# Side-chain changes in a nanobody against a RelE/ParE family toxin

The target is a RelE/ParE family toxin from a type II toxin-antitoxin system. The nanobody's site covers several β-strands and the neighboring helices and loops.

Target sequence: MTYNIIFSENAKKQFQKLEQNVQKRIIASLERIRIRPESYISKLVGDPGYKYRVGDYRIILDLDNENLYILVIKIGHRKKIYKR

Starting nanobody sequence: EVQLVESGGGLVQAGGSLRLFCAASGFSISRYIMAWLRQAPGKRREWVAYITGRGVADYADSVRDRFTISRDNAKNTVSLQMNSLKPEDTAIYFCAAFRPRGAFEFLSDENVYHWGQGTQVTVSS

Folding the sequences together gives this model.
């Protein structure tokens, strides 16, 4: 079963601000997980929903296995650990 | 017949509260992401809040912390609690039902399956 991807309005805005090469990488990665998203995503601690990493970016998702969609809630740059 | 019917709109003073309701008939909201959108005079329609079938909700930045969306799949209803209302919240508020039609889509006006008729909210200063 293949999941369809929906971007929230906030995720759409965040996605549109990314460089084109990052956009292409995120789309390619989301395309891969559409078949078996559970194999790639991790549950959030203490919150409903899931996280998925694409390079330096973290994607927050909701997964509906009954209606076969993935909702992209947020896309954000992972904060790097302080250089020491 | 498929319908979404909004209610609970009206005139309220700034700082006040309203609760909007949306009743669905002819289909089950459990299959949809449900949302509230609004349109102020002379402006484009904008999303306000959405809630997934699993109960995950999110909000536009302008209403976060003031508005709460909820759904009751058993009663086939969605509501929007609006607190600390401001004059800029004045708009027609629409209930909407989304689900994807293709592999990659945005949660936007073009992808709404069912629209309500809208209910007017007016916030006076």
């Amino acid at each position: 079963m293949t999941y369809n991807i929906i971007f929230s309005e906030n995720a759409k805005k965040q996605f549109q601000k990314l460089e084109q090469n990052v956009q292409k990488r995120i789309i390619a990665s989301l395309e891969r997980i559409r078949i078996r998203p559970e194999s790639y995503i991790s549950k959030l601690v203490g919150d409903p929903g899931y996280k998925y990493r694409v390079g330096d970016y973290r994607i927050i998702l909701d997964l509906d296995n009954e209606n076969l969609y993935i909702l992209v809630i947020k896309i954000g740059h992972r904060k790097k650990i302080y250089k020491r | 017949e498929v319908q979404l019917v909004e209610s609970g709109g009206g005139l309220v003073q700034a700082g006040g509260s309203l609760r909007l309701f949306c009743a669905a008939s002819g289909f089950s909201i459990s299959r949809y992401i449900m949302a509230w959108l609004r349109q102020a005079p002379g402006k484009r329609r904008e999303w306000v809040a959405y809630i997934t079938g699993r109960g995950v909700a999110d909000y536009a930045d302008s209403v976060r912390d003031r508005f709460t969306i909820s759904r009751d799949n058993a009663k086939n209803t969605v509501s929007l609690q609006m607190n600390s209302l401001k004059p800029e919240d004045t708009a027609i508020y629409f209930c909407a039902a989304f689900r994807p039609r293709g592999a990659f889509e945005f949660l936007s006006d073009e992808n709404v399956y069912h629209w309500g008729q809208g209910t007017q909210v007016t916030v006076s200063s």

All structures and binding effects here are predicted by computation, not measured. Numbering is sequential along each chain, without an antibody scheme.

Initially, the binder's CDR3 pairs with the backbone of target Ile5 and Phe7, CDR2 meets target Asp62, and CDR1 lies by target Asn67 and Tyr69. Each round changes the template, the best binder so far.

## Round 1: Ser30Lys, Phe104Thr, Phe106Tyr

Binder Ser30 makes a backbone hydrogen bond to target Asn67. Binder Phe104 rests against target Ile5, Ile27, Leu30, Glu31 and Arg34, and Phe106 against target Phe7 and Lys12. In this variant, the binder's predicted hold on the target is weaker.

Tyr106 keeps its partners, but Lys30 has no stable contact and Thr104 only grazes the target. Two backbone bonds to target Ile5 disappear, suggesting that the large side chain at 104 helps seat CDR3.

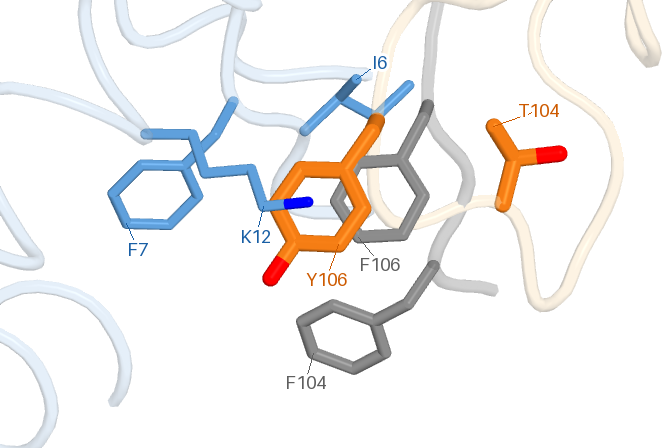
Phe104Thr and Phe106Tyr near target Ile6, Phe7 and Lys12, with the old binder overlaid on the new pose (old side chains gray, new orange, target residues blue). The close-ups each come from a single predicted structure, whose polar contacts are dashed; the text follows the consensus of the predictions, so the two can differ.

## Round 2: Glu105Ala, Leu107Met

Binder Glu105 pairs with the backbone of target Ile5 and Phe7. Leu107 also bonds to target Phe7 and touches Ile6 and Ser8. The computed verdict is an improved binder, which becomes the template.

The backbone bonds persist, and Met107 also reaches target Leu71. Flexible methionine may fit better, or removing glutamate's charge may help.

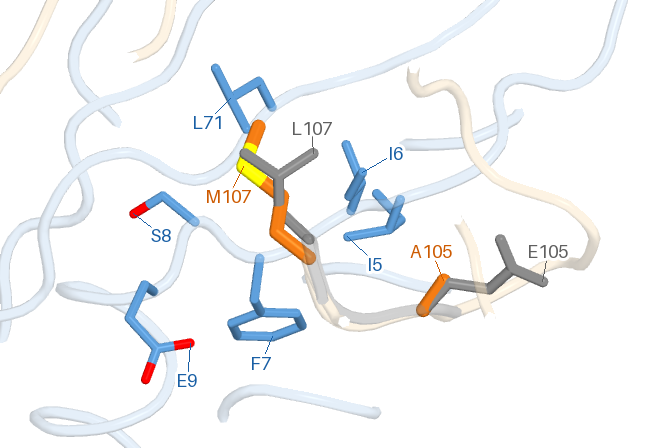
Leu107Met and Glu105Ala beside target Ile5 through Glu9 and Leu71.

## Round 3: Arg31Tyr, Ile33Val, Pro100Gln, Ala103Leu

In CDR1, Arg31 grazes target Asn67, and Ile33 contacts target Tyr69 and Leu71. In CDR3, Pro100 sits against target Asn4, Ile6 and Tyr69, and Ala103 pairs with target Ile5. What happens to predicted binding is that it falls steeply.

The model finds no reliable placement for this variant, so contacts cannot explain the loss.

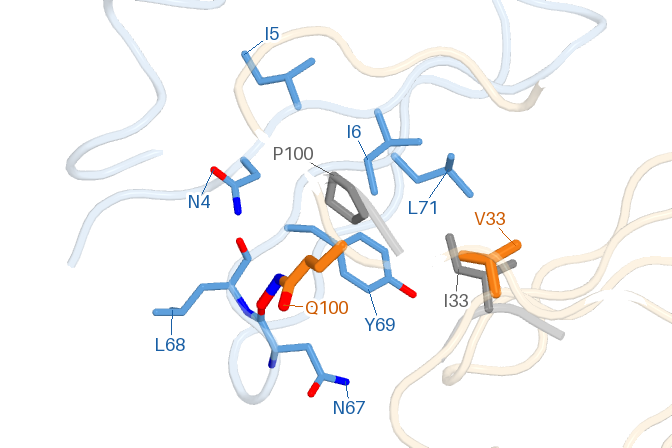
Pro100Gln and Ile33Val with target Asn4, Ile6, Tyr69 and Leu71.

## Round 4: Arg31Lys, Phe104His, Ala105Ser

Binder Arg31 lies near target Asn67, Phe104 fills the patch around target Ile27, and Ala105 pairs with target Ile5 and Phe7. These changes would seem to leave predicted affinity lower.

The pose shifts. Lys31 forms a salt bridge with target Glu66 and Ser105 bonds to target Glu9, but His104 makes only a backbone bond to target Phe7. Polar histidine probably suits the largely hydrophobic patch poorly.

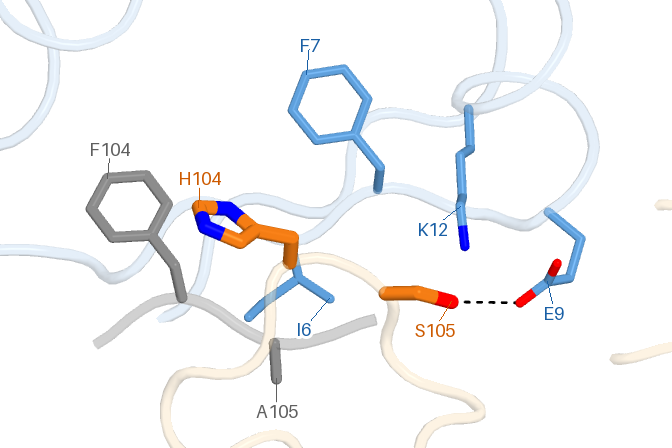
Phe104His and Ala105Ser near target Phe7 and Glu9, with the old binder overlaid on the new pose.

## Round 5: Arg99Ile, Pro100Val, Ala105Glu, Met107Leu

Binder Arg99 has no lasting contact, while Pro100 touches target Asn4, Ile6 and Tyr69. Ala105 and Met107, both bonded to target Phe7, revert to their starting residues. Relative to the template, the set is predicted to be detrimental to binding.

The changed positions keep the same contacts, leaving the cause unclear. Undoing round 2 may account for the decline.

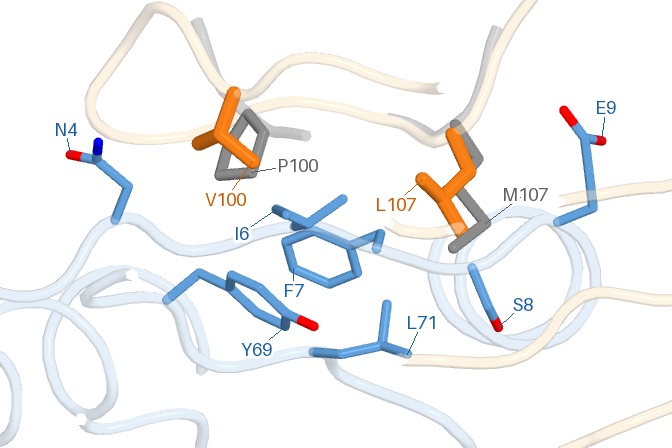
Met107Leu and Pro100Val near target Asn4, Ile6, Tyr69 and Leu71.

## Round 6: Ile33Val, Tyr50Met, Tyr59Phe, Gly102Asn

Binder Ile33 contacts target Tyr69 and Leu71, and binder Tyr50 contacts target Ser8 and Leu71. Tyr59 skims target Asn10, and Gly102 target Asn4 and Ile5. The variant's modelled hold is about unchanged, and the template stays.

Val33 loses target Leu71 and Met50 loses target Ser8, while Phe59 gains a backbone bond to target Asn10. Small losses and gains may cancel.

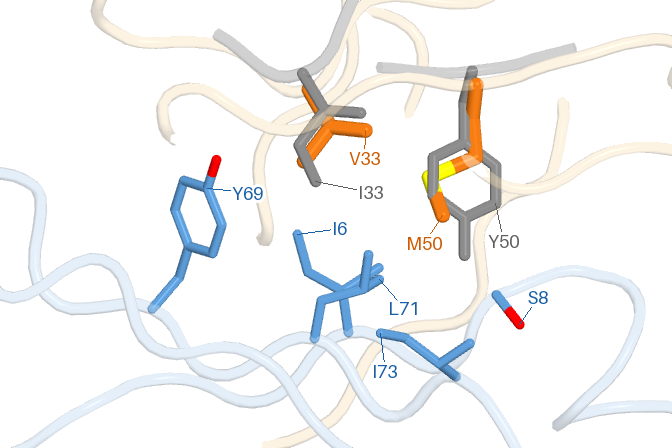
Ile33Val and Tyr50Met beside target Ser8, Tyr69 and Leu71.

## Round 7: Tyr50Phe, Tyr59Leu, Gly102Ala, Phe104Ile

Binder Tyr50 meets target Ser8 and Leu71, Tyr59 and Gly102 make glancing contacts, and Phe104 occupies the hydrophobic patch. The computed verdict is a roughly equivalent binder, which is not carried forward.

Phe50 keeps both partners, and Ile104 contacts target Ile5, Phe7 and Glu31. Position 104 may therefore need hydrophobic bulk more than an aromatic ring.

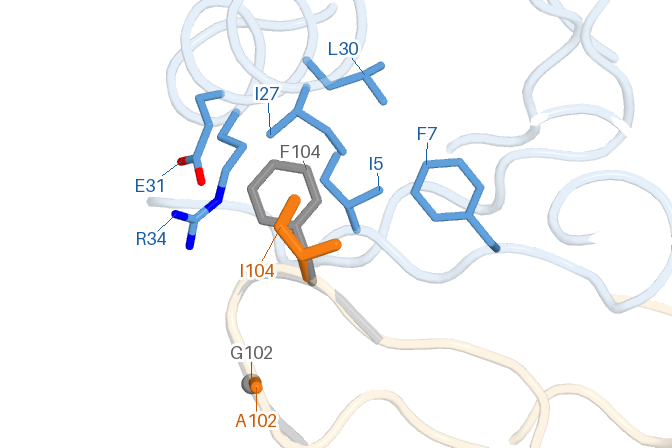
Phe104Ile and Gly102Ala with target Ile5, Phe7, Ile27 and Glu31.

## Round 8: Thr52Ser, Tyr59Arg, Ala103Pro, Phe106Tyr

Binder Thr52 hydrogen-bonds to target Asp62, and Tyr59 brushes target Asn10. Ala103 pairs with target Ile5, and Phe106 lies against target Phe7 and Lys12. With these changes, predicted binding goes up, and all four enter the template.

Each position keeps its partners, and binder Ala105 adds contact with target Ile6. Proline may stiffen CDR3 while its carbonyl still accepts the backbone bond, though its contribution is not isolated.

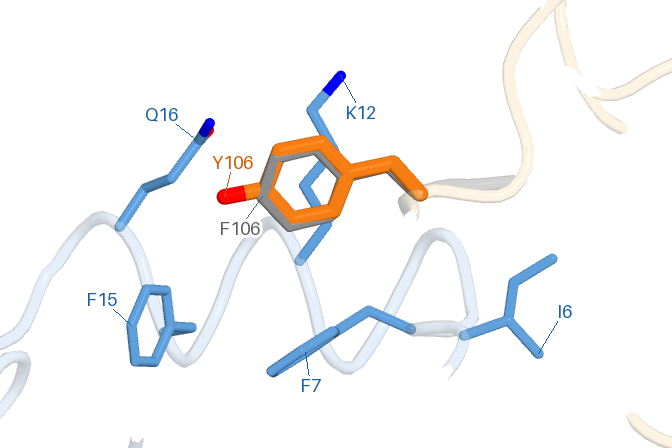
Phe106Tyr beside target Phe7, Lys12, Phe15 and Gln16.

## Round 9: Gly102Lys, Ser108Asp, Asp109Glu

Binder Gly102 lightly touches target Asn4 and Ile5, while binder Ser108 and Asp109 have no consistent contact. It would seem that the changes leave predicted affinity higher, and the variant becomes the template.

The new residues add no contacts. Binder Pro103 now meets target Arg34, while two contacts with target Ile6 lapse. Any benefit from loop shape or charge would be indirect.

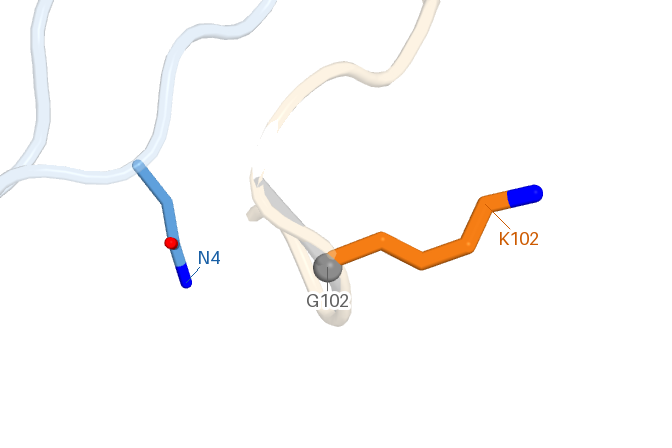
Gly102Lys near target Asn4.

## Round 10: Arg31Asp, Arg54Tyr, Lys102Thr, Met107Phe

Binder Arg54 forms a salt bridge with target Asp62, bonds to the Leu63 backbone and touches Asp64. Binder Arg31 contacts target Asn67, Lys102 is peripheral, and Met107 lies along target Ile6 to Ser8. Relative to the template, the set is expected to be highly detrimental to binding.

Tyr54 retains only target Asp64, Asp31 approaches the like-charged target Glu66, and Phe107 loses the backbone bond to target Phe7. Removing positive charge beside this acidic surface is a plausible cause.

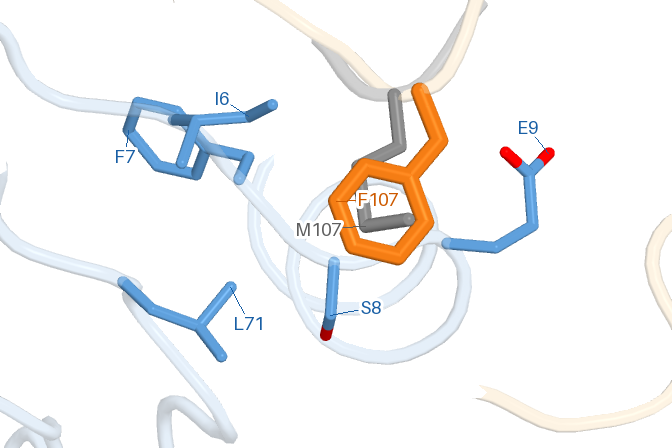
Met107Phe beside target Ile6, Phe7, Ser8 and Leu71.

## Round 11: Ser30Asn, Arg31Ile, Arg54Tyr, Arg59Ser

Binder Ser30 and Arg31 adjoin target Asn67, Arg54 engages target Asp62 to Asp64, and Arg59 skims target Asn10. In this variant, the predicted hold is much weaker.

Only position 54 changes its contacts. Tyrosine rests on target Leu63 and Asp64 without the salt bridge or hydrogen bond, making their loss the likeliest explanation.

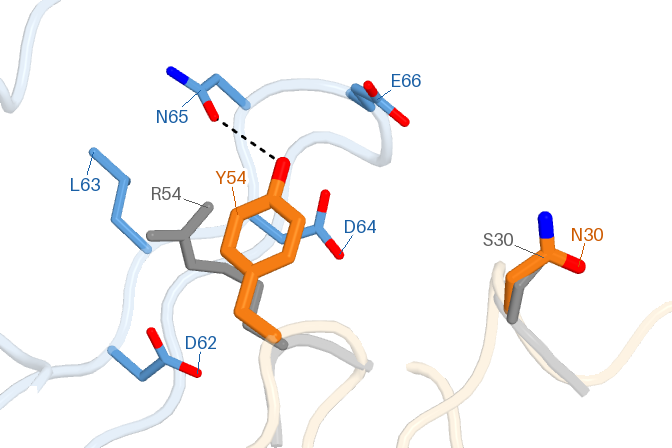
Arg54Tyr and Ser30Asn near target Asp62 through Glu66.

## Round 12: Tyr50His, Arg99Tyr, Arg101Ser, Pro103Asn

Binder Tyr50 contacts target Ser8 and Leu71, Arg99 and Arg101 touch the target lightly, and Pro103 meets target Ile5 and Arg34. The computed verdict is an impaired binder.

Tyr99 and Asn103 add hydrogen bonds to target Asn67 and Arg34, respectively. However, His50 scarcely reaches its partners, and CDR2 loses packing against target Asp62 and Ile73. The new bonds apparently cannot offset looser packing or a more flexible loop.

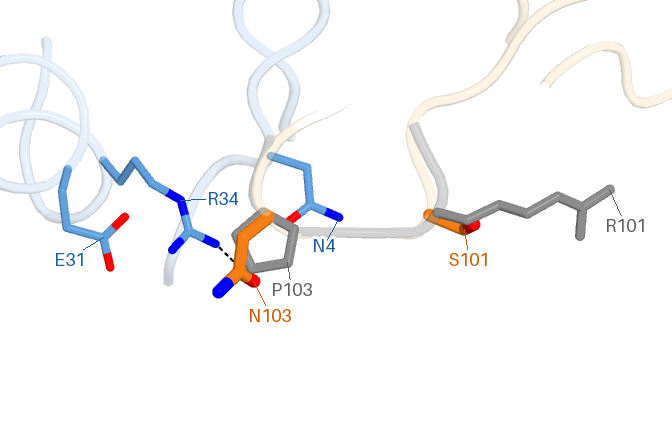
Pro103Asn and Arg101Ser with target Asn4, Glu31 and Arg34.

## Round 13: Tyr32Leu, Ile33Leu, Lys102Arg

Binder Tyr32 grazes target Tyr69, Ile33 sits against target Tyr69 and Leu71, and Lys102 skims target Asn4 and Ile5. What happens to predicted binding is that it drops sharply.

Leu33 adds contact with target Ile6 and a backbone bond to Tyr69, while binder Arg54 loses its bond to target Leu63. A reshaped CDR1 may disturb CDR2, but the contacts hardly explain so large a loss.

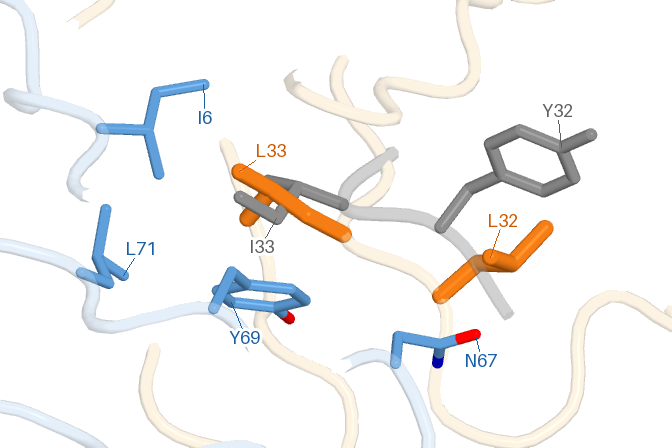
Ile33Leu and Tyr32Leu near target Ile6, Asn67, Tyr69 and Leu71.

## Round 14: Ile33Leu, Pro100Ile, Pro103Gln, Tyr106Trp

Binder Ile33 and Pro100 share target Tyr69, Pro103 meets target Ile5 and Arg34, and Tyr106 contacts target Phe7 and Lys12. The changes appear to leave modelled affinity far lower.

All four positions keep their partners, and Trp106 adds target Phe15, but CDR2 again loses packing against target Asp62 and Ile73. Removing two prolines may loosen CDR3, and Ile33Leu, shared with round 13, is also suspect.

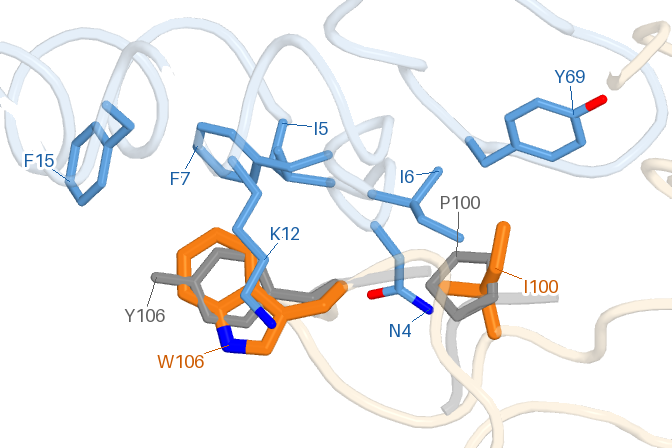
Tyr106Trp and Pro100Ile with target Ile6, Phe7, Phe15 and Tyr69.

## Round 15: Tyr50Phe, Pro100Leu

Binder Tyr50 touches target Ser8 and Leu71, and Pro100 touches target Asn4, Ile6 and Tyr69. Against the template, the pair is predicted to be strongly detrimental to binding.

Both positions retain these contacts, while CDR2 packing against target Asp62 and Ile73 lapses. Because Tyr50Phe is tolerated among the round 7 changes, losing proline's backbone constraint is the likelier cause.

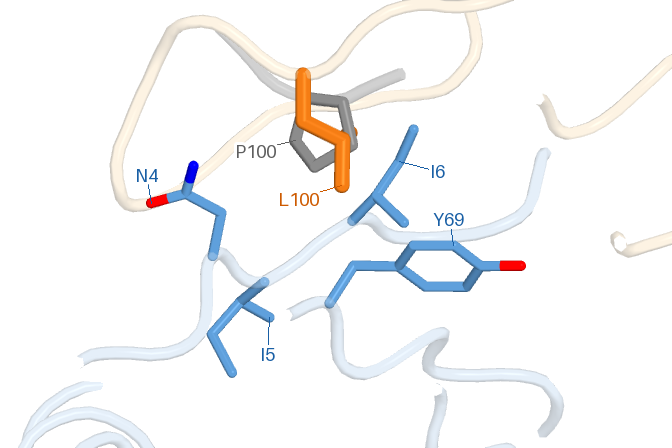
Pro100Leu beside target Asn4, Ile5, Ile6 and Tyr69.

## Round 16: Gly53Phe, Arg54Trp

Binder Gly53 makes a backbone bond to target Tyr69, and Arg54 holds the salt bridge to target Asp62. The variant's computed hold on the target is far weaker.

Phe53 trades its bond for packing against target Asp64 and Tyr69, and binder Ile33 loses that tyrosine. Trp54 only brushes target Asp62 to Asp64. Aromatic bulk again seems a poor substitute for charge.

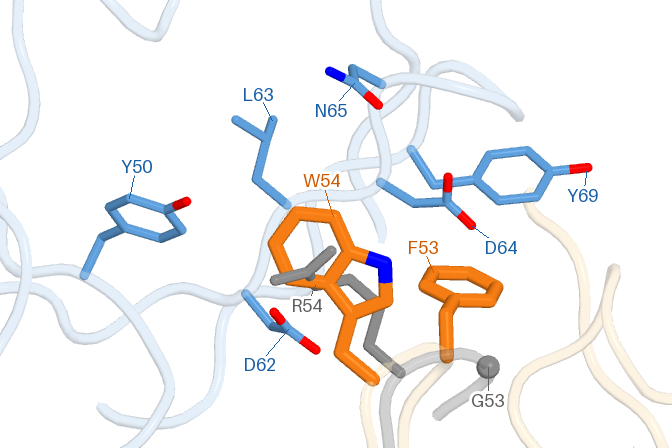
Arg54Trp and Gly53Phe near target Asp62, Leu63, Asp64 and Tyr69.

## The resulting design

The best design is the round 9 variant, predicted to bind far better than the start. It carries Thr52Ser, Tyr59Arg, Gly102Lys, Ala103Pro, Glu105Ala, Phe106Tyr, Leu107Met, Ser108Asp and Asp109Glu, and its interface is modelled with confidence.

Final sequence: EVQLVESGGGLVQAGGSLRLFCAASGFSISRYIMAWLRQAPGKRREWVAYISGRGVADRADSVRDRFTISRDNAKNTVSLQMNSLKPEDTAIYFCAAFRPRKPFAYMDEENVYHWGQGTQVTVSS

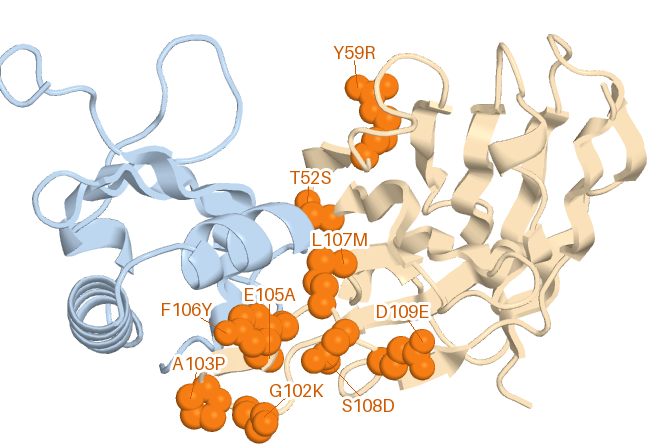
The final complex, with the target pale blue, the binder pale orange and side chains that differ from the start as orange spheres.

## What this target wants from a binder

The predictions favor a CDR3 whose backbone, at positions 103, 105 and 107, pairs with target Ile5 and Phe7. Proline, alanine and methionine serve there in the best design. Nearby, they favor proline at 100, a bulky hydrophobe such as phenylalanine or isoleucine at 104, and an aromatic ring at 106 against target Phe7 and Lys12.

Elsewhere on the binder, they favor Arg54 and a small hydroxyl side chain at 52 facing target Asp62, with Ile33 and Tyr50 covering target Leu71. Positions 59 and 102 appear permissive.

Because changes come in groups, these preferences are inferences. The predictions argue against aromatic residues at 54, polar residues at 104, leucine at 33 and replacement of Pro100, even when a variant gains contacts elsewhere.